# Fitting an antibody to a 2Fe-2S ferredoxin-type domain

A loop tryptophan, with a broad ring for packing and an NH for hydrogen bonding, is the most distinctive residue of this site. It belongs to our target, a 2Fe-2S ferredoxin-type domain-containing protein from Burkholderiales. The binder is an antibody Fv.

Target: MSGTFTVRLQRPGADPLQFEAPADLPVLLAAERAGLTMESSCRNGTCRSCICFMDAGSVAYRIAWPGLSLDEKREGWILPCVAYATADLQLSLPL

Starting design: VH: EVQLVQSGAEVKKPGSSVKVSCKASGYNFLMYSVSWVRQAPGQGLEWMGEIITKAGIPYYAQKFQGRVTITADESTSTAYMELSSLRSEDTAVYYCARSNPFAGVMNYWGQGTLVTVSS VL: NFMLTQPHSVSESPGKTVTISCTRSSGSVGTYPVQWYQQRPGSAPTTVIYRGTYRHSGVPDRFSGSIDSSSNSASLTISGLKTEDEADYYCQSSDFDENVAVFGGGTKLTVL

Modelled complex:
Amino acid sequence: MSGTFTVRLQRPGADPLQFEAPADLPVLLAAERAGLTMESSCRNGTCRSCICFMDAGSVAYRIAWPGLSLDEKREGWILPCVAYATADLQLSLPL
Amino acid sequence: EVQLVQSGAEVKKPGSSVKVSCKASGYNFLMYSVSWVRQAPGQGLEWMGEIITKAGIPYYAQKFQGRVTITADESTSTAYMELSSLRSEDTAVYYCARSNPFAGVMNYWGQGTLVTVSS
Amino acid sequence: NFMLTQPHSVSESPGKTVTISCTRSSGSVGTYPVQWYQQRPGSAPTTVIYRGTYRHSGVPDRFSGSIDSSSNSASLTISGLKTEDEADYYCQSSDFDENVAVFGGGTKLTVL
């Protein structure tokens, strides 16, 4: 749970990126600290503009009601603006 | 209800091309890839490639690079797979599947399209 | 690239339990999750297990998936075998660096 996790991010038409996400920082903010730009709008988990797919790994949310259905969470959809890595992540952007 | 409906069976001559369609419904077409998988008679499943539907960007298995073209039409929620320079060993059932992007899980499958290549 | 190795066939009696293995040749099964598909004769495949251990919608809980890091393998376990479980079973995994999905060779399950 403690420490820093490695995030690999697949993007359409571009090489995969890798950055480090501290366990106490939302994944989106970790990406931005690494100089990456990701789609976002609300940054509070309601608008879903930051949505991406988690192929491997796990996240936790510190808000009670992220804007994801239970089925979406089970399938592996995450909201990086409010998701905290709890393992190394393999992420895919569909957008 | 997620559905993937494929075009009908085809008989082709060696050296020709085939184009199989896959009409998707019941989900947001642009949030998922469409993958193509084939199965020769009595053989296992073989991944051919996918298209990232939102971006319109395909990825192909090395074996098919240069012979396969995968496309998507957002307005009709339809993906296409075209295989050129057909040989008898291309005789197979061709499946489309809704998949998570970047060679991910194939969640839902089409009914399959038999392509027979014979002289 | 990598390979996924499955037994060619397995058999067991109704009501018993069978386990089908899937060994990945390189890259960890923990890093590259394994999926399981069922294909009954004459039918399209259907998804049984995704991301190693999760059952797809509508799949009975007698189907379970597991991971063994020491042997770098995934397993599909079917308890309480029914004759309707007679099918081919394929594992599948990915190489995210190459954007490639790979299937195992398939396992024919016979319920005697």

All structures and binding changes here are computed, and none is confirmed by measurement. Numbering runs sequentially along each chain rather than by an antibody scheme. Each candidate is made from the parent, the best design so far, and compared with it.

## Candidate 1

The heavy-chain substitutions are M to W at position 31 and R to N at 98; the light-chain ones are R to Y at 51 and D to G at 97. Predicted target engagement is greatly reduced, so the starting design remains the parent.

In the parent, heavy-chain M31 rests against that tryptophan, target W77, and light-chain R51 hydrogen-bonds to the backbone of target R74. Heavy-chain R98 and light-chain D97 form salt bridges with target E75 and R8, respectively. The candidate cannot be placed reliably, but removing both charge pairs is plausibly costly.

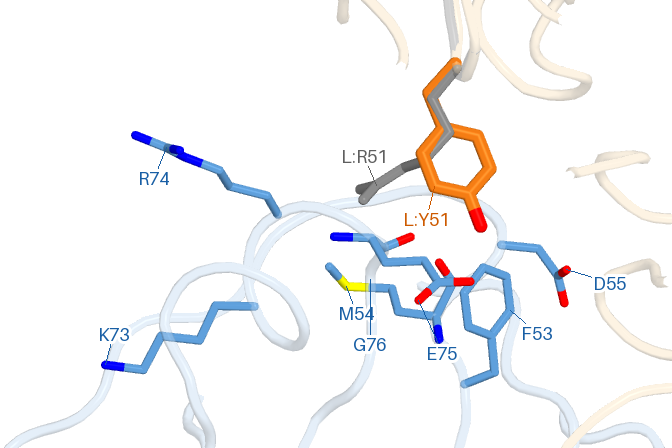
Light-chain R to Y at 51, overlaid on the parent's pose near target R74 and E75, with the old side chain gray, the new orange and the target blue. These views use one predicted model apiece and draw its polar contacts as dashes; a bond that most other predictions lack is treated as absent in the text.

## Candidate 2

Two heavy-chain substitutions fall in CDR-H3: N to R at position 100 and N to G at 107. Predicted binding is about equivalent, and the parent stays.

The arginine keeps the contact with target F53, lies against target E75 and hydrogen-bonds to its backbone. Meanwhile, heavy-chain Y32 stops packing against E75, and the glycine gives up a faint touch there. Gains and losses may cancel.

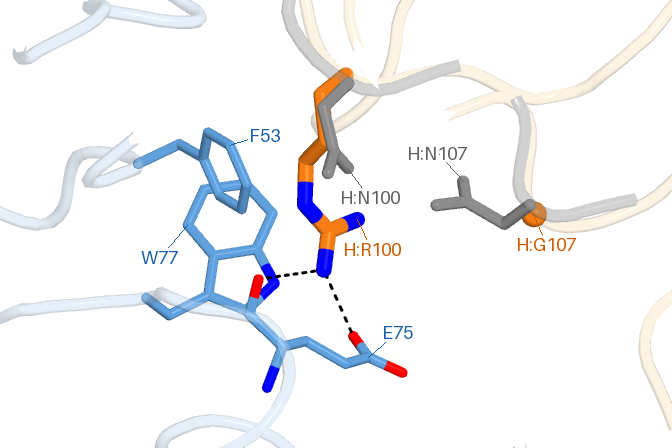
Heavy-chain N to R at 100 and N to G at 107, beside target F53, E75 and W77.

## Candidate 3

Heavy-chain M to L at position 31 accompanies light-chain R to W at 51. The expected affinity trails far behind the parent's, and neither is kept.

No dependable pose emerges. Branched leucine may fit target W77 less well than flexible methionine, or the bulky tryptophan may fail to replace arginine's hydrogen bond to the target backbone.

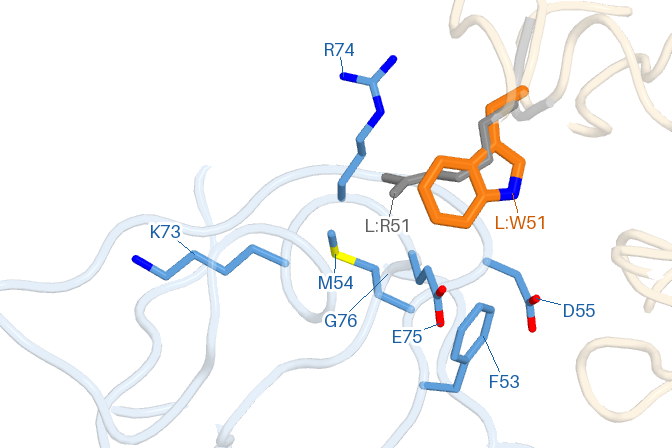
Light-chain R to W at 51, near target F53, R74 and E75.

## Candidate 4

Here heavy-chain R to Y at position 98 joins light-chain F to L at 96. Affinity is estimated to be far lower, so the parent stands.

Tyrosine cannot form the salt bridge with target E75, while leucine shrinks the CDR-L3 side chain facing target D55 and Q90. The pose is uncertain, and this pair alone cannot separate the two effects.

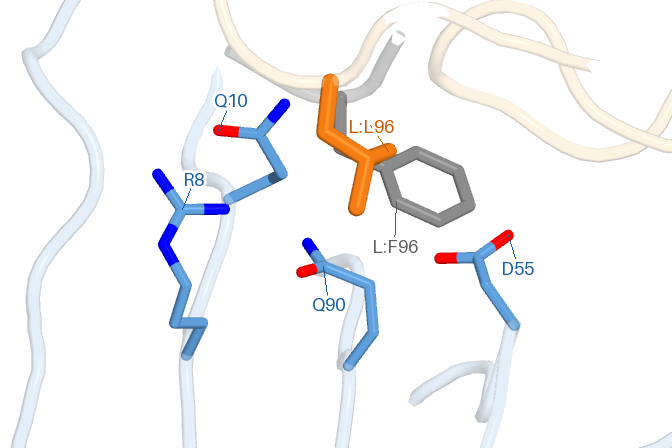
Light-chain F to L at 96, overlaid on the parent's pose near target Q10, D55 and Q90.

## Candidate 5

The heavy chain takes N to T at position 100 and N to L at 107. Modelled engagement is comparable, and the parent is retained.

Both new side chains meet target E75, and threonine still touches target F53. Contacts appear with target R74 and W77, but others with R11, P12 and A56 disappear. Packing seems to be redistributed without net benefit.

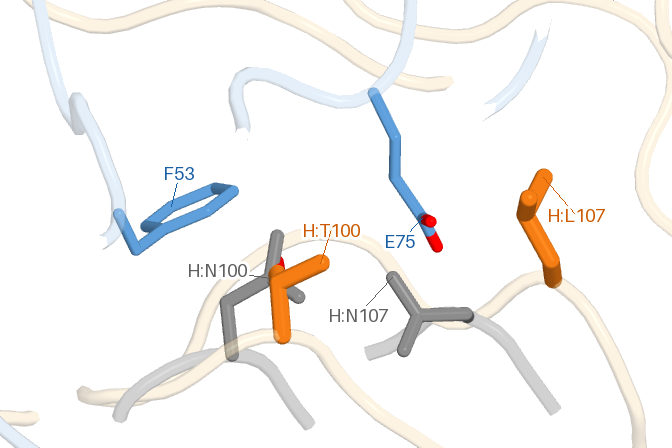
Heavy-chain N to T at 100 and N to L at 107, beside target F53 and E75.

## Candidate 6

Heavy-chain N to P at position 100 is paired with light-chain F to L at 96. Predicted binding is better, and this becomes the parent.

Proline keeps the contact with target F53 and may stiffen CDR-H3 in a useful shape. Leucine preserves the packing against target D55 and Q90, and its backbone still bonds to Q10. Heavy-chain N107 gains a hydrogen bond to target E75. Since leucine is tolerated here, suspicion in candidate 4 falls on replacing heavy-chain R98.

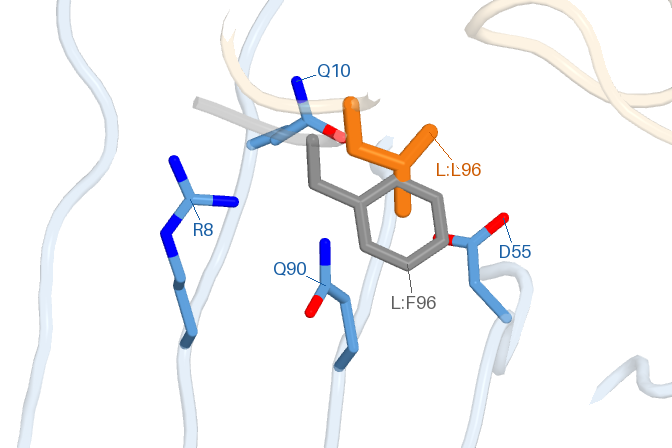
Light-chain F to L at 96, among target R8, Q10, D55 and Q90.

## Candidate 7

The light chain receives P to Y at position 33, Y to S at 50, R to L at 51 and L to R at 96. Computed affinity falls far short of the parent's, and all are dropped.

The new arginine forms a salt bridge with target D55, the tyrosine reaches A56, and the leucine meets F53 and D55. However, light-chain positions 50 and 51 lose their hydrogen bonds to the target backbone, at R74 and M54 in this parent, and serine abandons the packing against R74 and E75. New contacts apparently need not repay lost ones.

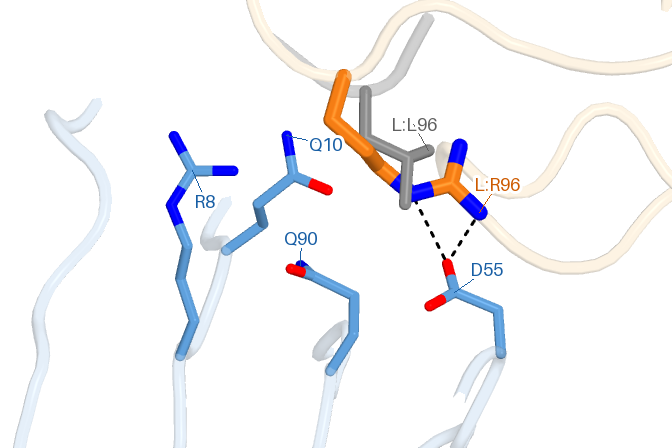
Light-chain L to R at 96, near target Q10, D55 and Q90.

## Candidate 8

Heavy-chain A to G at position 55 comes with light-chain L to N at 96. Estimated affinity is much lower, leaving the parent unchanged.

Glycine removes the methyl group that touches target P12, and asparagine puts a polar amide where leucine packs. Both could weaken the fit, though there is no trustworthy pose to check.

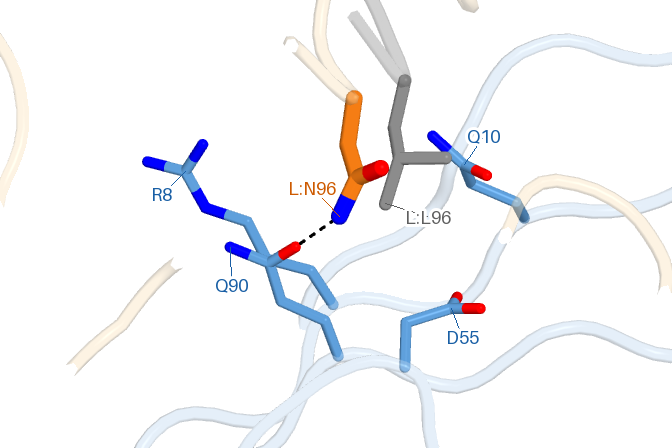
Light-chain L to N at 96, near target Q10, D55 and Q90.

## Candidate 9

The heavy-chain substitutions are I to M at position 57 and F to Y at 102. Predicted engagement drops sharply, and the parent stays.

In the parent, the isoleucine touches target P12, while the phenylalanine nestles among target Q10, R11, P12 and S92. An added hydroxyl might not fit there, but the candidate's placement is unresolved and methionine may share the blame.

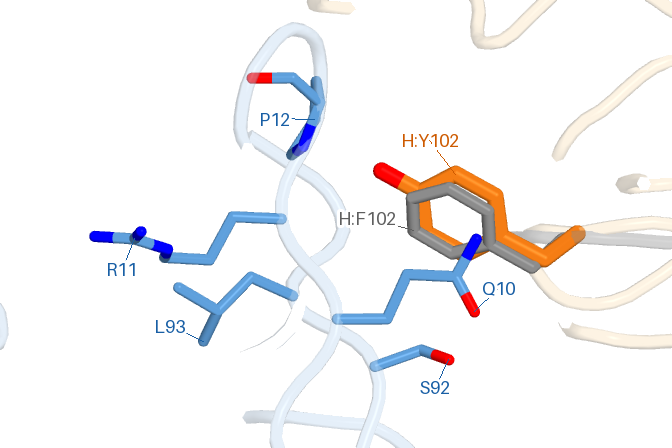
Heavy-chain F to Y at 102, among target Q10, R11, P12 and S92.

## Candidate 10

Heavy-chain K to Y at position 54 is combined with light-chain L to F at 96. Binding is predicted to be far worse, so neither carries forward.

Where lysine touches only target L95, tyrosine also reaches P12 and P94 and hydrogen-bonds to the L95 backbone. Phenylalanine keeps leucine's contacts. These contacts do not explain the decline.

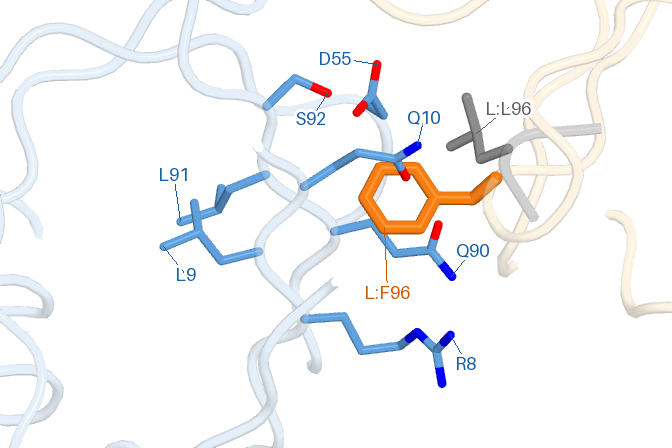
Light-chain L to F at 96, near target Q10, D55 and Q90.

## Candidate 11

The heavy chain takes L to K at position 30 and R to Y at 98, and the light chain Y to S at 50 and L to I at 96. Expected affinity lags far behind, and the parent holds.

Both heavy-chain residues only graze the target in this parent, whereas light-chain Y50 lies against target R74 and E75. No reliable pose is found, but the substitutions at 98 and 50 each recur from an earlier large decline, making them suspects.

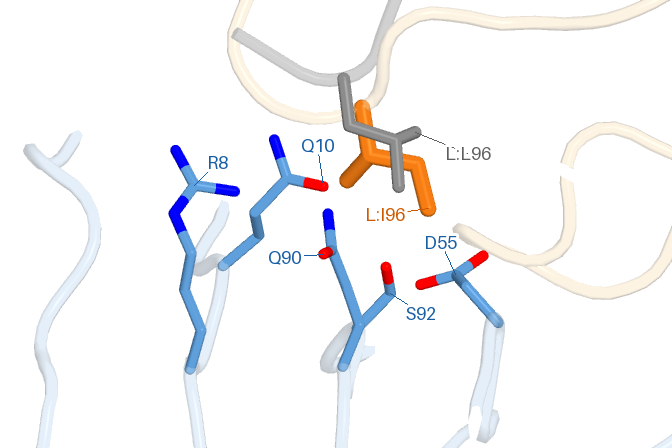
Light-chain L to I at 96, overlaid on the parent's pose near target Q10, D55 and Q90.

## Candidate 12

The heavy chain receives K to G at position 54 and V to R at 105. Affinity is estimated to be higher, making this the new parent.

Valine has no stable contact, but the longer arginine reaches target F53. Glycine gives up most of the contact with target L95, yet may let CDR-H2 settle differently, since heavy-chain I57 now also touches target G13. Either substitution could supply the gain.

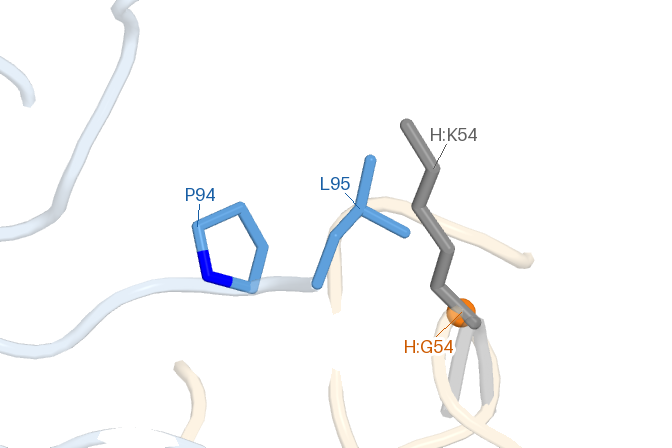
Heavy-chain K to G at 54, beside target P94 and L95.

## Candidate 13

Heavy-chain Y to R at position 32, I to Q at 57 and R to Y at 98 join light-chain Y to T at 50. Modelled engagement is greatly reduced, and none is kept.

In the parent, heavy-chain Y32 hydrogen-bonds to target E75 and W77, while heavy-chain R98 and light-chain Y50 also engage E75. Dismantling this network is a likely cause, although the candidate's pose is uncertain.

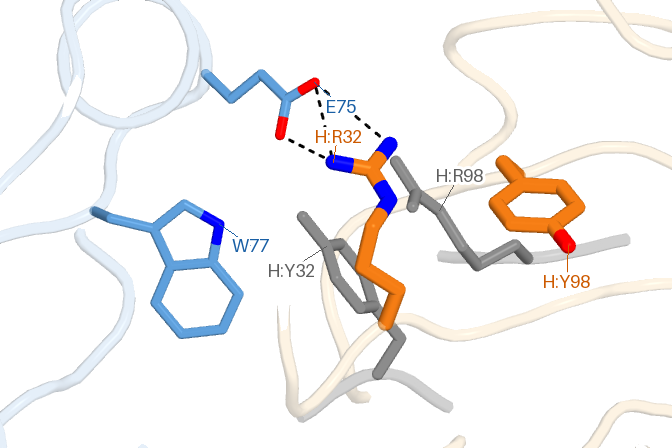
Heavy-chain Y to R at 32 and R to Y at 98, with target E75 and W77.

## Candidate 14

Heavy-chain I to T at position 57 and G to R at 104 join light-chain Y to E at 54 and H to Q at 56. Predicted binding is better, and all four pass into the parent.

Threonine keeps target P12 but loses G13; the other three positions make no lasting contact before or after. Heavy-chain M31 gains target I51 and P94, while light-chain hydrogen bonds to target R74 and Q10 disappear. The benefit may be indirect, as the contacts offer no clear cause.

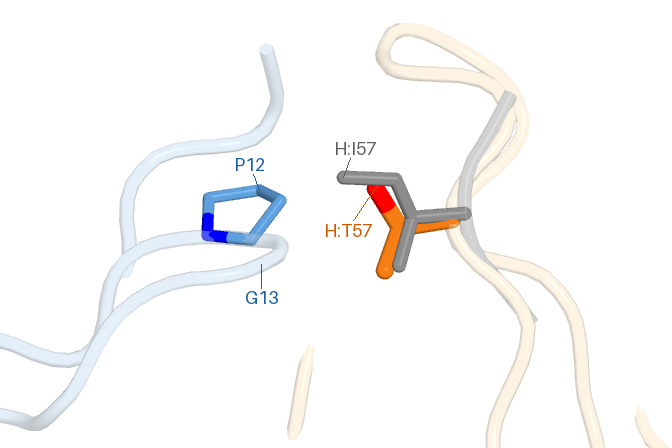
Heavy-chain I to T at 57, beside target P12 and G13.

## Candidate 15

Heavy-chain R to V at position 105 accompanies light-chain L to F at 96. The computed affinity trails the parent's, so the parent stays.

In this parent the arginine forms a salt bridge with target D55, which valine cannot make. Phenylalanine adds contacts with target Q10 and D55, apparently without compensating.

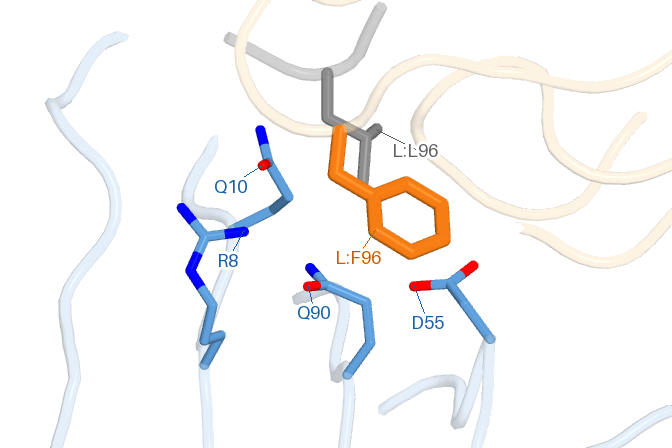
Light-chain L to F at 96, among target R8, Q10, D55 and Q90.

## What this target wants

Candidate 14 is the best overall, with predicted binding far better than the start. It carries heavy-chain G54, T57, P100, R104 and R105, and light-chain E54, Q56 and L96.

Final design: VH: EVQLVQSGAEVKKPGSSVKVSCKASGYNFLMYSVSWVRQAPGQGLEWMGEIITGAGTPYYAQKFQGRVTITADESTSTAYMELSSLRSEDTAVYYCARSPPFARRMNYWGQGTLVTVSS VL: NFMLTQPHSVSESPGKTVTISCTRSSGSVGTYPVQWYQQRPGSAPTTVIYRGTERQSGVPDRFSGSIDSSSNSASLTISGLKTEDEADYYCQSSDLDENVAVFGGGTKLTVL

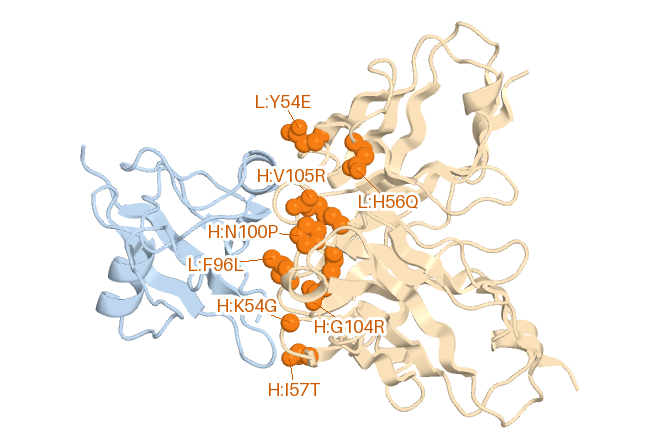
The final complex, with the target pale blue, the binder pale orange and side chains that differ from the start as orange spheres.

The predictions favor a nonpolar heavy-chain core: flexible M31 against target I51, W77 and P94, prolines at 100 and 101 against target F53, and aromatic F102 beside target Q10 to P12. Compact heavy-chain residues at 55 and 57 join I52 around target P12.

They also favor matched polar partners. Heavy-chain Y32 bonds to target E75 and W77, and heavy-chain Y59 to the target G13 backbone. Heavy-chain R98 and R105 pair with target E75 and D55, and light-chain D97 with target R8. Leucine is the favored choice at light-chain 96.

The predictions argue against replacing heavy-chain M31, Y32, R98 or F102, or light-chain Y50, R51 or D97, though every substitution comes with others and individual blame remains an inference. Above all, they warn against treating extra contacts as proof of a better design.